Varying a nanobody against phosphoribosyl-ATP pyrophosphatase

The starting design was a nanobody modelled with all three CDR loops against phosphoribosyl-ATP pyrophosphatase, an enzyme of histidine biosynthesis. Every structure and binding outcome here comes from computation, not experiment.

Target sequence: MSVLEELGATISERRNASPDSSWTARLLASGPEKCAEKFGEEAVEAIIEAVKGDKARLTAEAADVLYHLLVMLASRDVTLEAVLAELERRQSQSGISEKASRATEHPDQEN

Starting nanobody: QVQLQESGGGLVQPGGSLRLSCAASGLTYKYYDMSWYRQAPGKERELVATTVTDSDVPQYADSVKGRFTISRDNAKNTVSLQMNSLKPEDTAVYYCNLKAFGFRSAVDYWGQGTQVTVSS

Computed backbone of the complex, before any changes:
């Protein structure tokens, strides 16, 4: 299970937790509009760091973006699994060659 | 590592006013709430007022609503409590609290407290 999948599970577990128990619980209790607002704020911060070229800060802000994206999705009952399935669907539309490459290379994980 | 410094307590007559202040240092958390609690002798510590991160509306205990006003300055990491129309029942040690949020948990930090005494 990837760290993103584990984070998604943690976010789901916090759906009904006290809003005083974690940032996840606070955001979900505040509703989808607040979750979306915070995602947007983190996205802007990541854009700024990308333009500046600060790799360490961009890494930190990208992690905040991924986390807040998952919370925003959860606020409308959209799972990481559903998003990944959509991405896989798009890859399959473009990629008989992608499937063949995976089958003939080391089968760990695609880039 | 987070340290809270309270100030503004003292002795005041009934009907008087005081302003408490609390400044946080060593704060590395992006999201946190700041609150005031109080504890009278022989009683449990009780919430007085709280500012919730990313909320425009403070919350108050019923016993102080309309008399106390909490305000927060995020640039200075400071919370203040304006206490008007003070009553003997408001006599207590007042504690600043900072609840810092992680993704999965929250951590409380407490100040040492400041005495408020309302006495004729």
């Amino acid at each position: 299970m990837s760290v993103l999948e584990e984070l998604g599970a943690t976010i789901s577990e916090r759906r009904n937790a006290s809003p005083d128990s974690s940032w996840t619980a606070r955001l979900l209790a505040s509703g989808p509009e607040k979750c979306a607002e915070k995602f947007g704020e983190e996205a802007v911060e990541a854009i700024i760091e990308a333009v500046k070229g600060d790799k360490a800060r961009l890494t930190a802000e990208a992690a905040d973006v991924l986390y807040h994206l998952l919370v925003m999705l959860a606020s409308r009952d959209v799972t990481l699994e559903a998003v990944l399935a959509e991405l896989e669907r798009r890859q399959s539309q473009s990629g008989i060659s992608e499937k063949a490459s995976r089958a003939t290379e080391h089968p760990d994980q695609e880039n | 590592q987070v340290q809270l410094q309270e100030s503004g307590g003292g002795l005041v007559q009934p009907g008087g006013s005081l302003r408490l202040s609390c400044a946080a240092s060593g704060l590395t958390y992006k999201y946190y709430d700041m609150s005031w609690y109080r504890q009278a002798p022989g009683k449990e510590r009780e919430l007085v007022a709280t500012t919730v991160t990313d909320s425009d509306v403070p919350q108050y205990a019923d016993s102080v609503k309309g008399r106390f006003t909490i305000s927060r300055d995020n640039a200075k990491n400071t919370v203040s409590l304006q206490m008007n129309s003070l009553k003997p029942e408001d006599t207590a040690v007042y504690y600043c609290n900072l609840k810092a949020f992680g993704f999965r948990s929250a951590v409380d930090y407490w100040g040492q407290g400041t005495q408020v005494t309302v006495s004729s």

Residues are numbered sequentially along each chain, not by an antibody scheme. The binder's CDR3 lay along the target's D20–S22 loop and the helix beginning at W23, hydrogen bonding through its backbone and reaching target T10, R14 and Y67. CDR1 and CDR2 flanked target W23 and formed salt bridges to charged helical residues. Each variant was made from, and compared with, the best design so far, called the parent.

The first variant combined K30N, Y31L, D54Y and F103H. In the parent, K30 paired with target E42 and E45, Y31 touched target W23 and H68 and hydrogen bonded to E42, D54 paired with target K38, and F103 rested against target Y67. What these mutations produced was far weaker predicted binding. No reliable pose emerged. Losing the charges at both 30 and 54 may have hurt, but no mutation could be blamed individually.

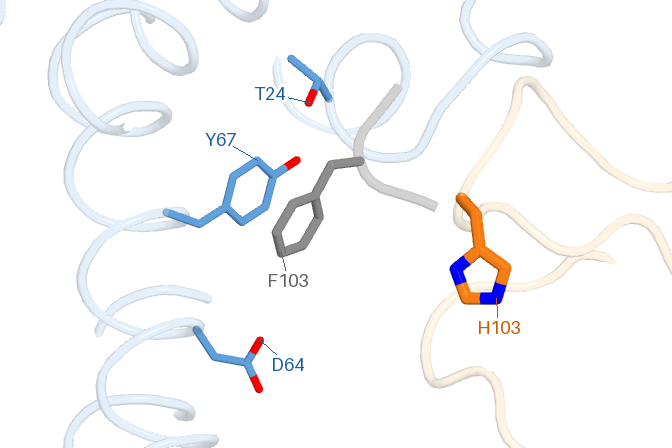
F103H, laid onto the parent's pose, near target T24, D64 and Y67, with the old side chain gray, the new one orange and target residues blue. Throughout, dashed lines are the polar contacts of just the one model drawn; a bond that most other predictions lack is treated as absent in the text.

K30T, Y31I and T53Y changed the same CDR1 pair along with T53, which leaned on target W23. This form of the binder was predicted to grip less tightly. I31 and Y53 both met W23, and binder D54 gained a salt bridge to target K34, but T30 made no lasting contact. Losing CDR1's bonds to the target's glutamates was a plausible cause.

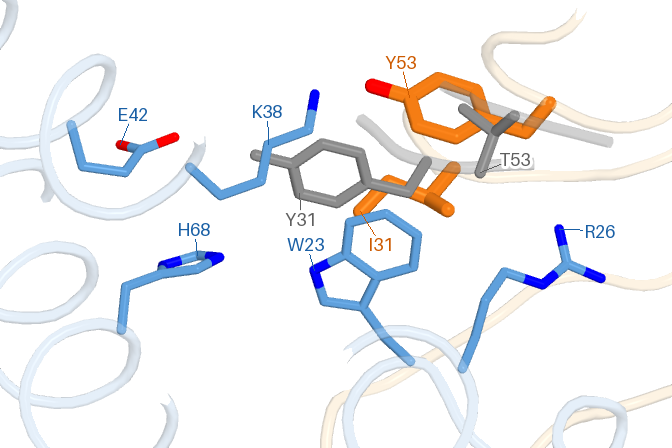
Y31I and T53Y with target W23, R26, K38, E42 and H68.

T53I, F101S and F103L altered the binder's contacts with target W23 and Y67, including F101, whose ring lay among target D20, S22, W23 and R26. Under this variant, interaction was expected to be strongly disfavoured. It could not be placed with confidence, perhaps because CDR3 had lost both phenylalanine rings.

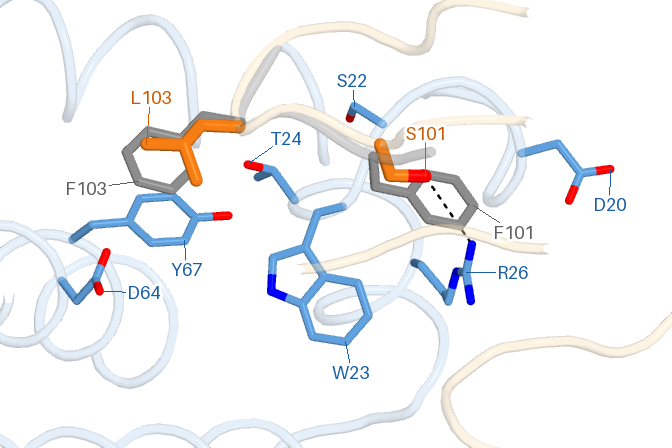
F103L and F101S with target D20, S22, W23, R26 and Y67.

Y31T alone replaced the tyrosine that reached target W23, E42 and H68. Modeling suggested that the binder lost affinity. T31 kept only the W23 contact, so a short, branched side chain seemed a poor substitute for the ring.

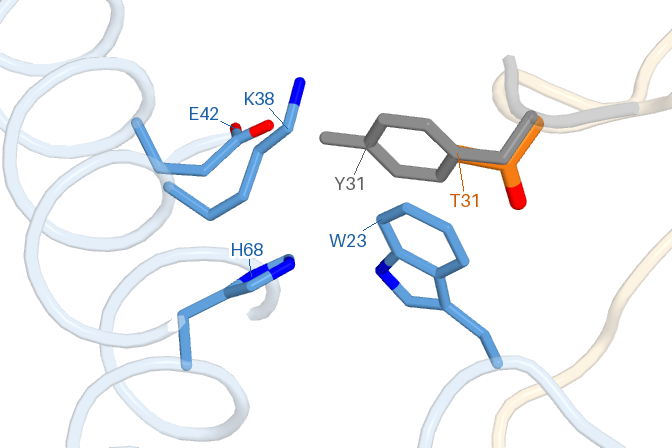
Y31T with target W23, K38, E42 and H68.

K30Y, F101D and A106Y changed the lysine facing the target's glutamates, the ring beside target D20, and an alanine that touched target S21 and shared a backbone hydrogen bond with it. The computed result was much weaker binding, with no dependable pose. An aspartate near target D20 could be repelled, and a tyrosine might crowd S21, though neither was tested separately.

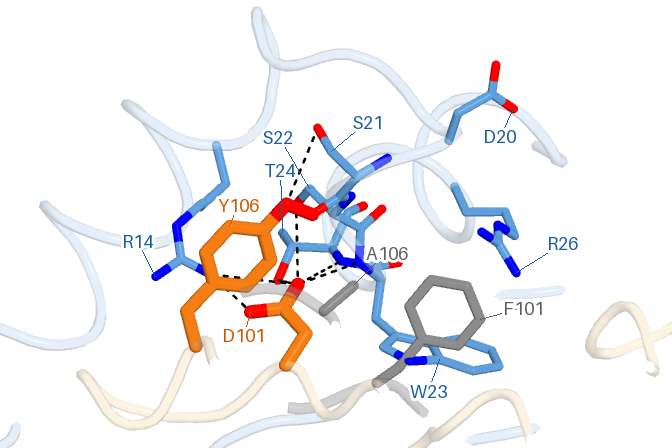
F101D and A106Y with target D20, S21, S22, W23 and R26.

S105T added a methyl group to a serine that only grazed target S21 and S22. The S105T form was predicted to hold the target about as tightly, and the parent stayed. T105 brushed those residues and W23, while binder K30 picked up a salt bridge to target E61. Position 105 seemed too peripheral for so small a change to matter.

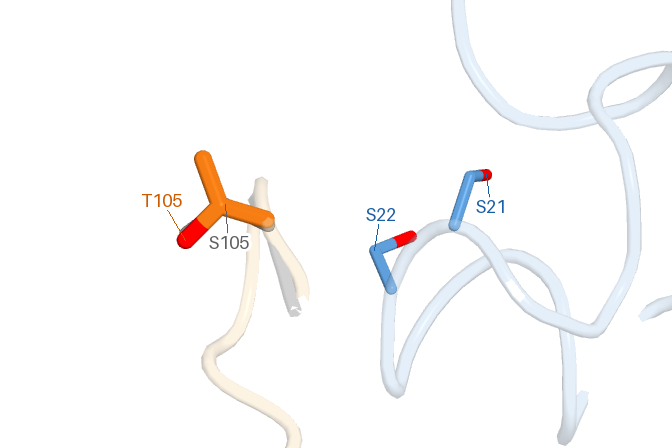
S105T with target S21 and S22.

R104I replaced an arginine that lay against target T10 and hydrogen bonded through its backbone to target R14. Under this variant, interaction was predicted to be favoured, and it became the parent. I104 kept both contacts, and binder F103 gained a backbone-to-backbone hydrogen bond with target T24. Removing a positive charge near R14, while keeping a nonpolar surface against T10, probably helped.

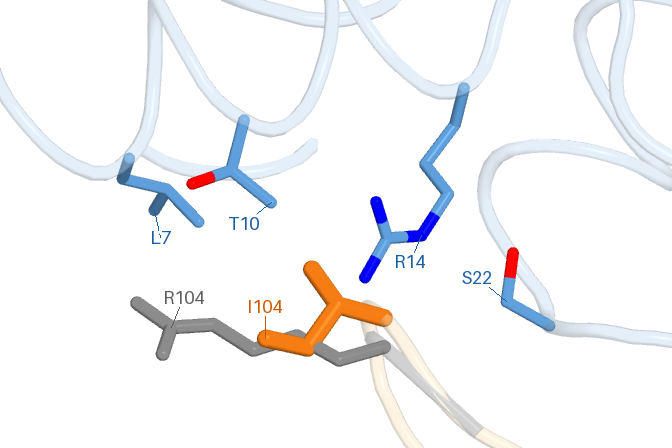
R104I with target L7, T10, R14 and S22.

D33Y, F103N and I104Y came next. D33 had paired with target R26 while sitting near the like-charged D20, F103 had met target T24 and Y67, and I104 target T10 and R14. In the model, the binder lost affinity. N103 preserved the contacts at its position and Y104 added target L7 and Y67, but Y33 merely skimmed R26. Binder T53 also lost target W23, and D54 its salt bridge to target K38, so gains in CDR3 apparently could not offset losses elsewhere.

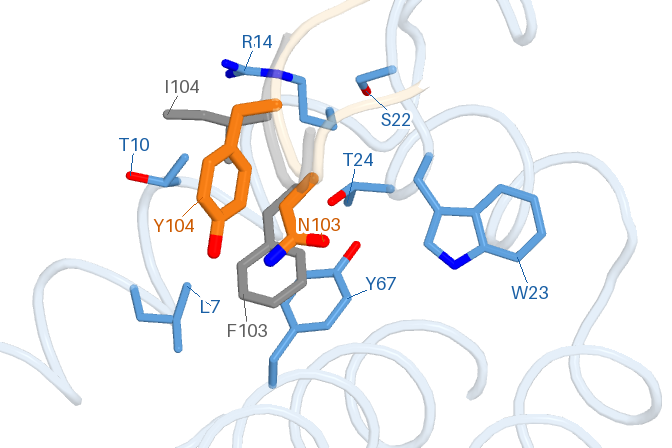
I104Y and F103N with target L7, T10, R14, T24 and Y67.

Y31H put a smaller ring in place of the tyrosine contacting target W23, E42 and H68. What it produced was essentially unaltered predicted binding, and it was not adopted. H31 retained only W23, just as threonine had, so the contacts did not explain their different outcomes. A flat ring may suit the tryptophan better.

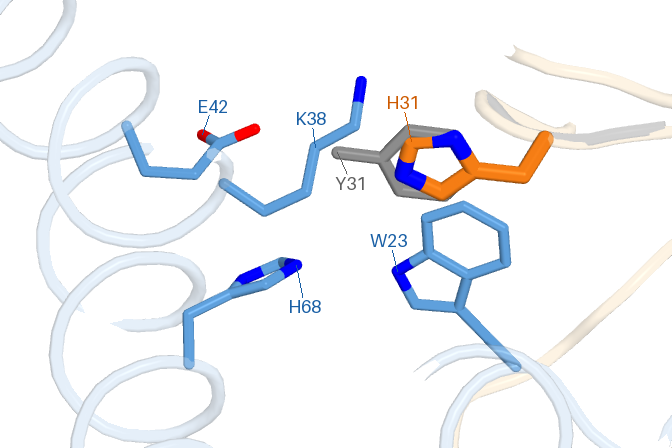
Y31H with target W23, K38, E42 and H68.

K99L, G102S and F103W all fell in CDR3, where K99 touched target D20, G102 bonded backbone to backbone with target W23, and F103 met target T24 and Y67. This form was predicted to grip more tightly, and all three mutations were carried forward. L99 and S102 kept their predecessors' contacts, while W103 additionally reached target L7, A63 and D64. The larger ring may have filled the space between helices better, but the gain belonged to the set.

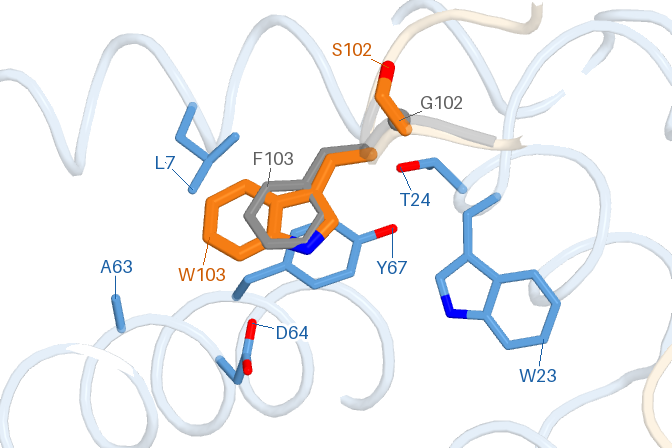
F103W and G102S with target L7, W23, T24, A63, D64 and Y67.

S105A removed the hydroxyl from a serine at the fringe of target S21, S22 and W23. Interaction was expected to be largely unaffected, and the parent was retained. A105 made the same glancing contacts, suggesting that the hydroxyl contributed little.

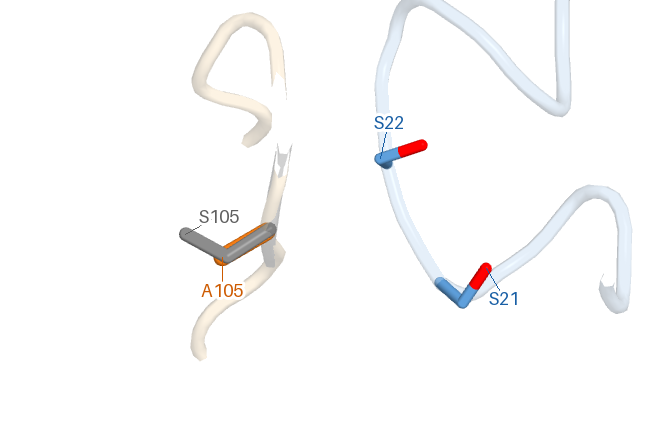
S105A with target S21 and S22.

Y31M, D33W and L99R replaced the binder's partners for target W23 and E42, for R26, and for D20, respectively. Modeling indicated a large loss of affinity. R99 formed a salt bridge with D20, but M31 lost the E42 hydrogen bond, W33 lay against R26 without a charge to pair with it, and binder T53 lost W23. The bulky tryptophan may have disturbed the fit, and the new salt bridge did not rescue it.

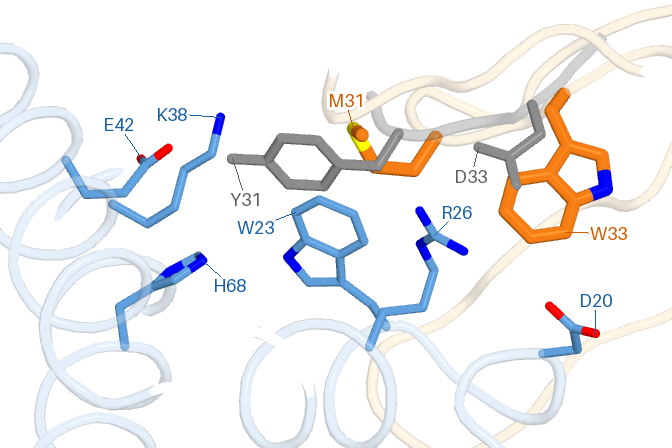
Y31M and D33W with target D20, W23, R26 and E42.

D33G, D54G, L99S and A106P changed the aspartates paired with target R26 and K38, and the residues touching target D20 and S21. The predicted result was far weaker binding, and the model settled on no trustworthy pose. Glycines cannot form those salt bridges, and proline might distort the backbone beside S21, so several causes were possible.

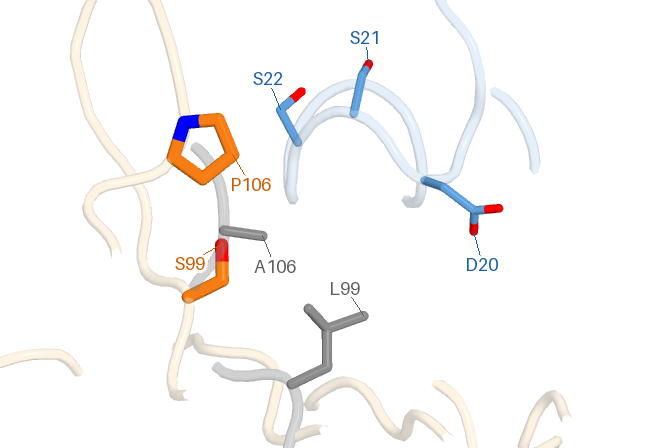
A106P and L99S with target D20, S21 and S22.

Y31R, D33Q and S102T altered the tyrosine at target W23 and E42, the aspartate at target R26, and the serine bonded to W23's backbone. This form was computed to hold on less tightly. Yet R31 kept W23 and paired with E42, Q33 hydrogen bonded to R26, and T102 kept the backbone bond. Binder K30 and D54 even gained target D64 and W23, respectively. The contacts offered no clear explanation, although giving up the charge at 33 may have mattered.

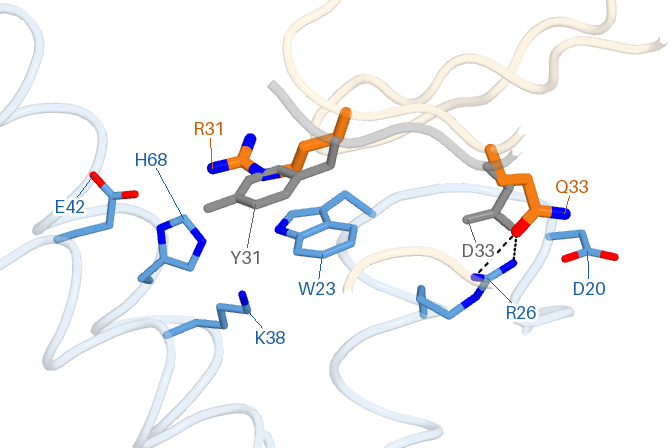
Y31R and D33Q with target D20, W23, R26 and E42.

T53R, F101I, S105Y and A106L changed the threonine at target W23 and three CDR3 residues lining the target's D20–S22 loop. Under this variant, interaction was predicted to be heavily disfavoured. No convincing pose was found. Removing the ring at 101 while enlarging 105 and 106 may have spoiled the fit along that loop.

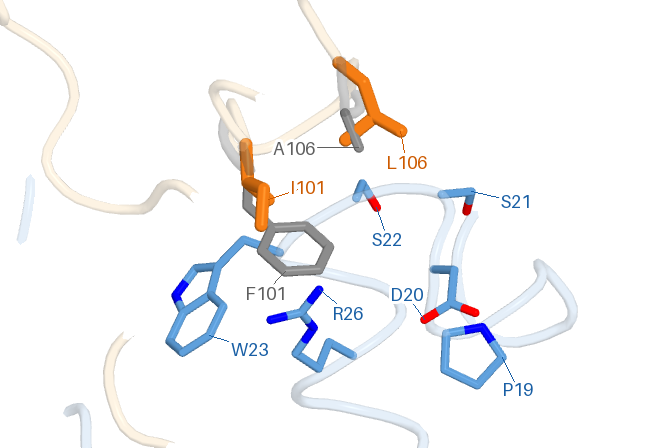
F101I and A106L with target D20, S21, S22, W23 and R26.

W103Y replaced the tryptophan lying against target L7, A63, D64 and Y67. Modeling suggested that the binder roughly retained its affinity, and tryptophan stayed. Y103 kept Y67 and the backbone bonds to target T24, gave up L7 and A63, and hydrogen bonded to D64, which binder K30 now also reached. Polar bonding seemed to compensate for the lost nonpolar contact.

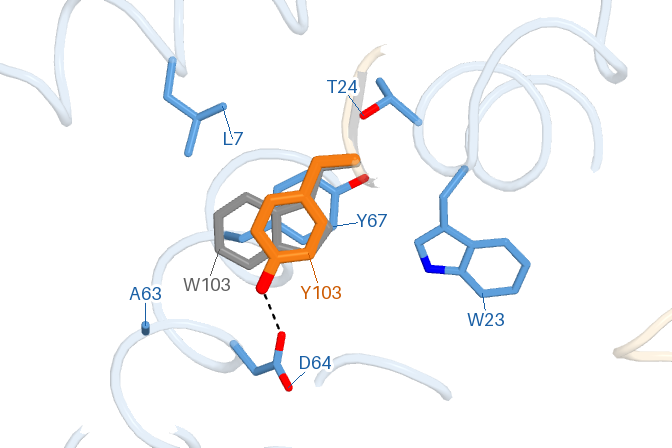
W103Y with target L7, T24, A63, D64 and Y67.

T53V, D54T, I104L and D108N were combined. T53 had touched target W23, D54 target K38, and I104 target T10 and R14, while D108 had no persistent partner. What they produced was tighter predicted binding, and this variant became the parent. V53 kept W23. T54 gave up the K38 salt bridge but nestled against target W23, R26 and K34, with a backbone hydrogen bond to K34. L104 added target L7, and N108 remained uninvolved. Closer packing at 54 and 104 was a likely reason, though no mutation was isolated.

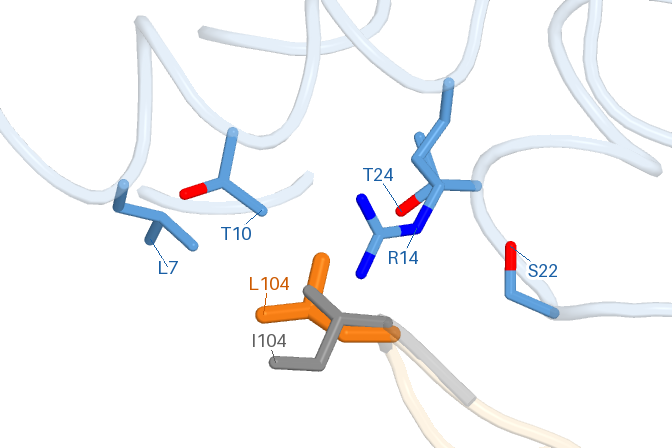
I104L with target L7, T10, R14, S22 and T24.

F101S, L104I and A106G changed the ring among target D20, S22, W23 and R26, the leucine at target L7 and T10, and the alanine at target S21. This form was predicted to grip far less tightly. S101 retained only W23, I104 lost L7, and G106 kept just its backbone bond. Since isoleucine had served in earlier parents, the missing ring was the leading suspect.

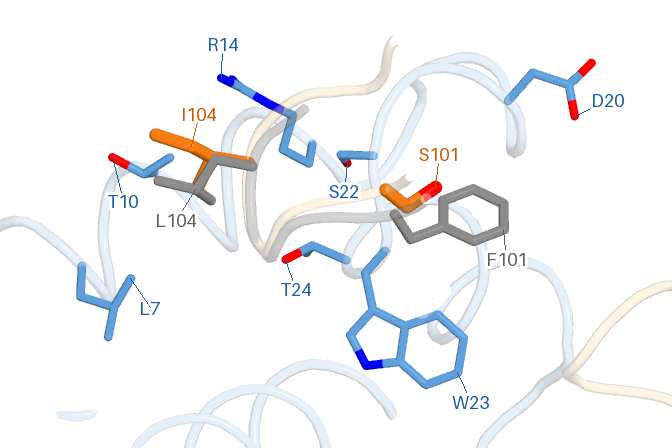
L104I and F101S with target L7, T10, D20, S22 and W23.

The best design overall therefore carried T53V, D54T, K99L, G102S, F103W, R104L and D108N relative to the start. It had a confidently modelled interface and was predicted to bind far better than the starting nanobody.

Final nanobody: QVQLQESGGGLVQPGGSLRLSCAASGLTYKYYDMSWYRQAPGKERELVATTVVTSDVPQYADSVKGRFTISRDNAKNTVSLQMNSLKPEDTAVYYCNLLAFSWLSAVNYWGQGTQVTVSS

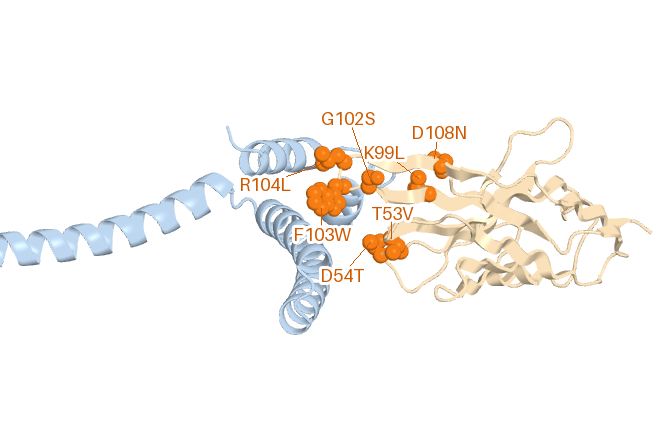
The whole final complex, with the target pale blue, the binder pale orange and side chains that differ from the start as orange spheres.

For this target, the predictions favoured a CDR3 whose backbone at 102, 103, 104 and 106 bonded to target W23, T24, R14 and S21, respectively. On that scaffold they favoured phenylalanine at 101, tryptophan or tyrosine at 103 beside target Y67, and leucine or isoleucine rather than arginine at 104. Small residues were interchangeable at 105. Around target W23, the preferred binder had tyrosine or histidine at 31 and compact, uncharged residues at 53 and 54, with K30 facing target E42 and E45 and D33 facing target R26.

The predictions argued against a short, branched residue at 31 and, on the evidence of combined mutations only, against replacing K30, D33, F101 or A106. Extra salt bridges were no guarantee of a predicted gain. The best designs kept the backbone bonds and surrounded them with well-fitting, mostly nonpolar side chains.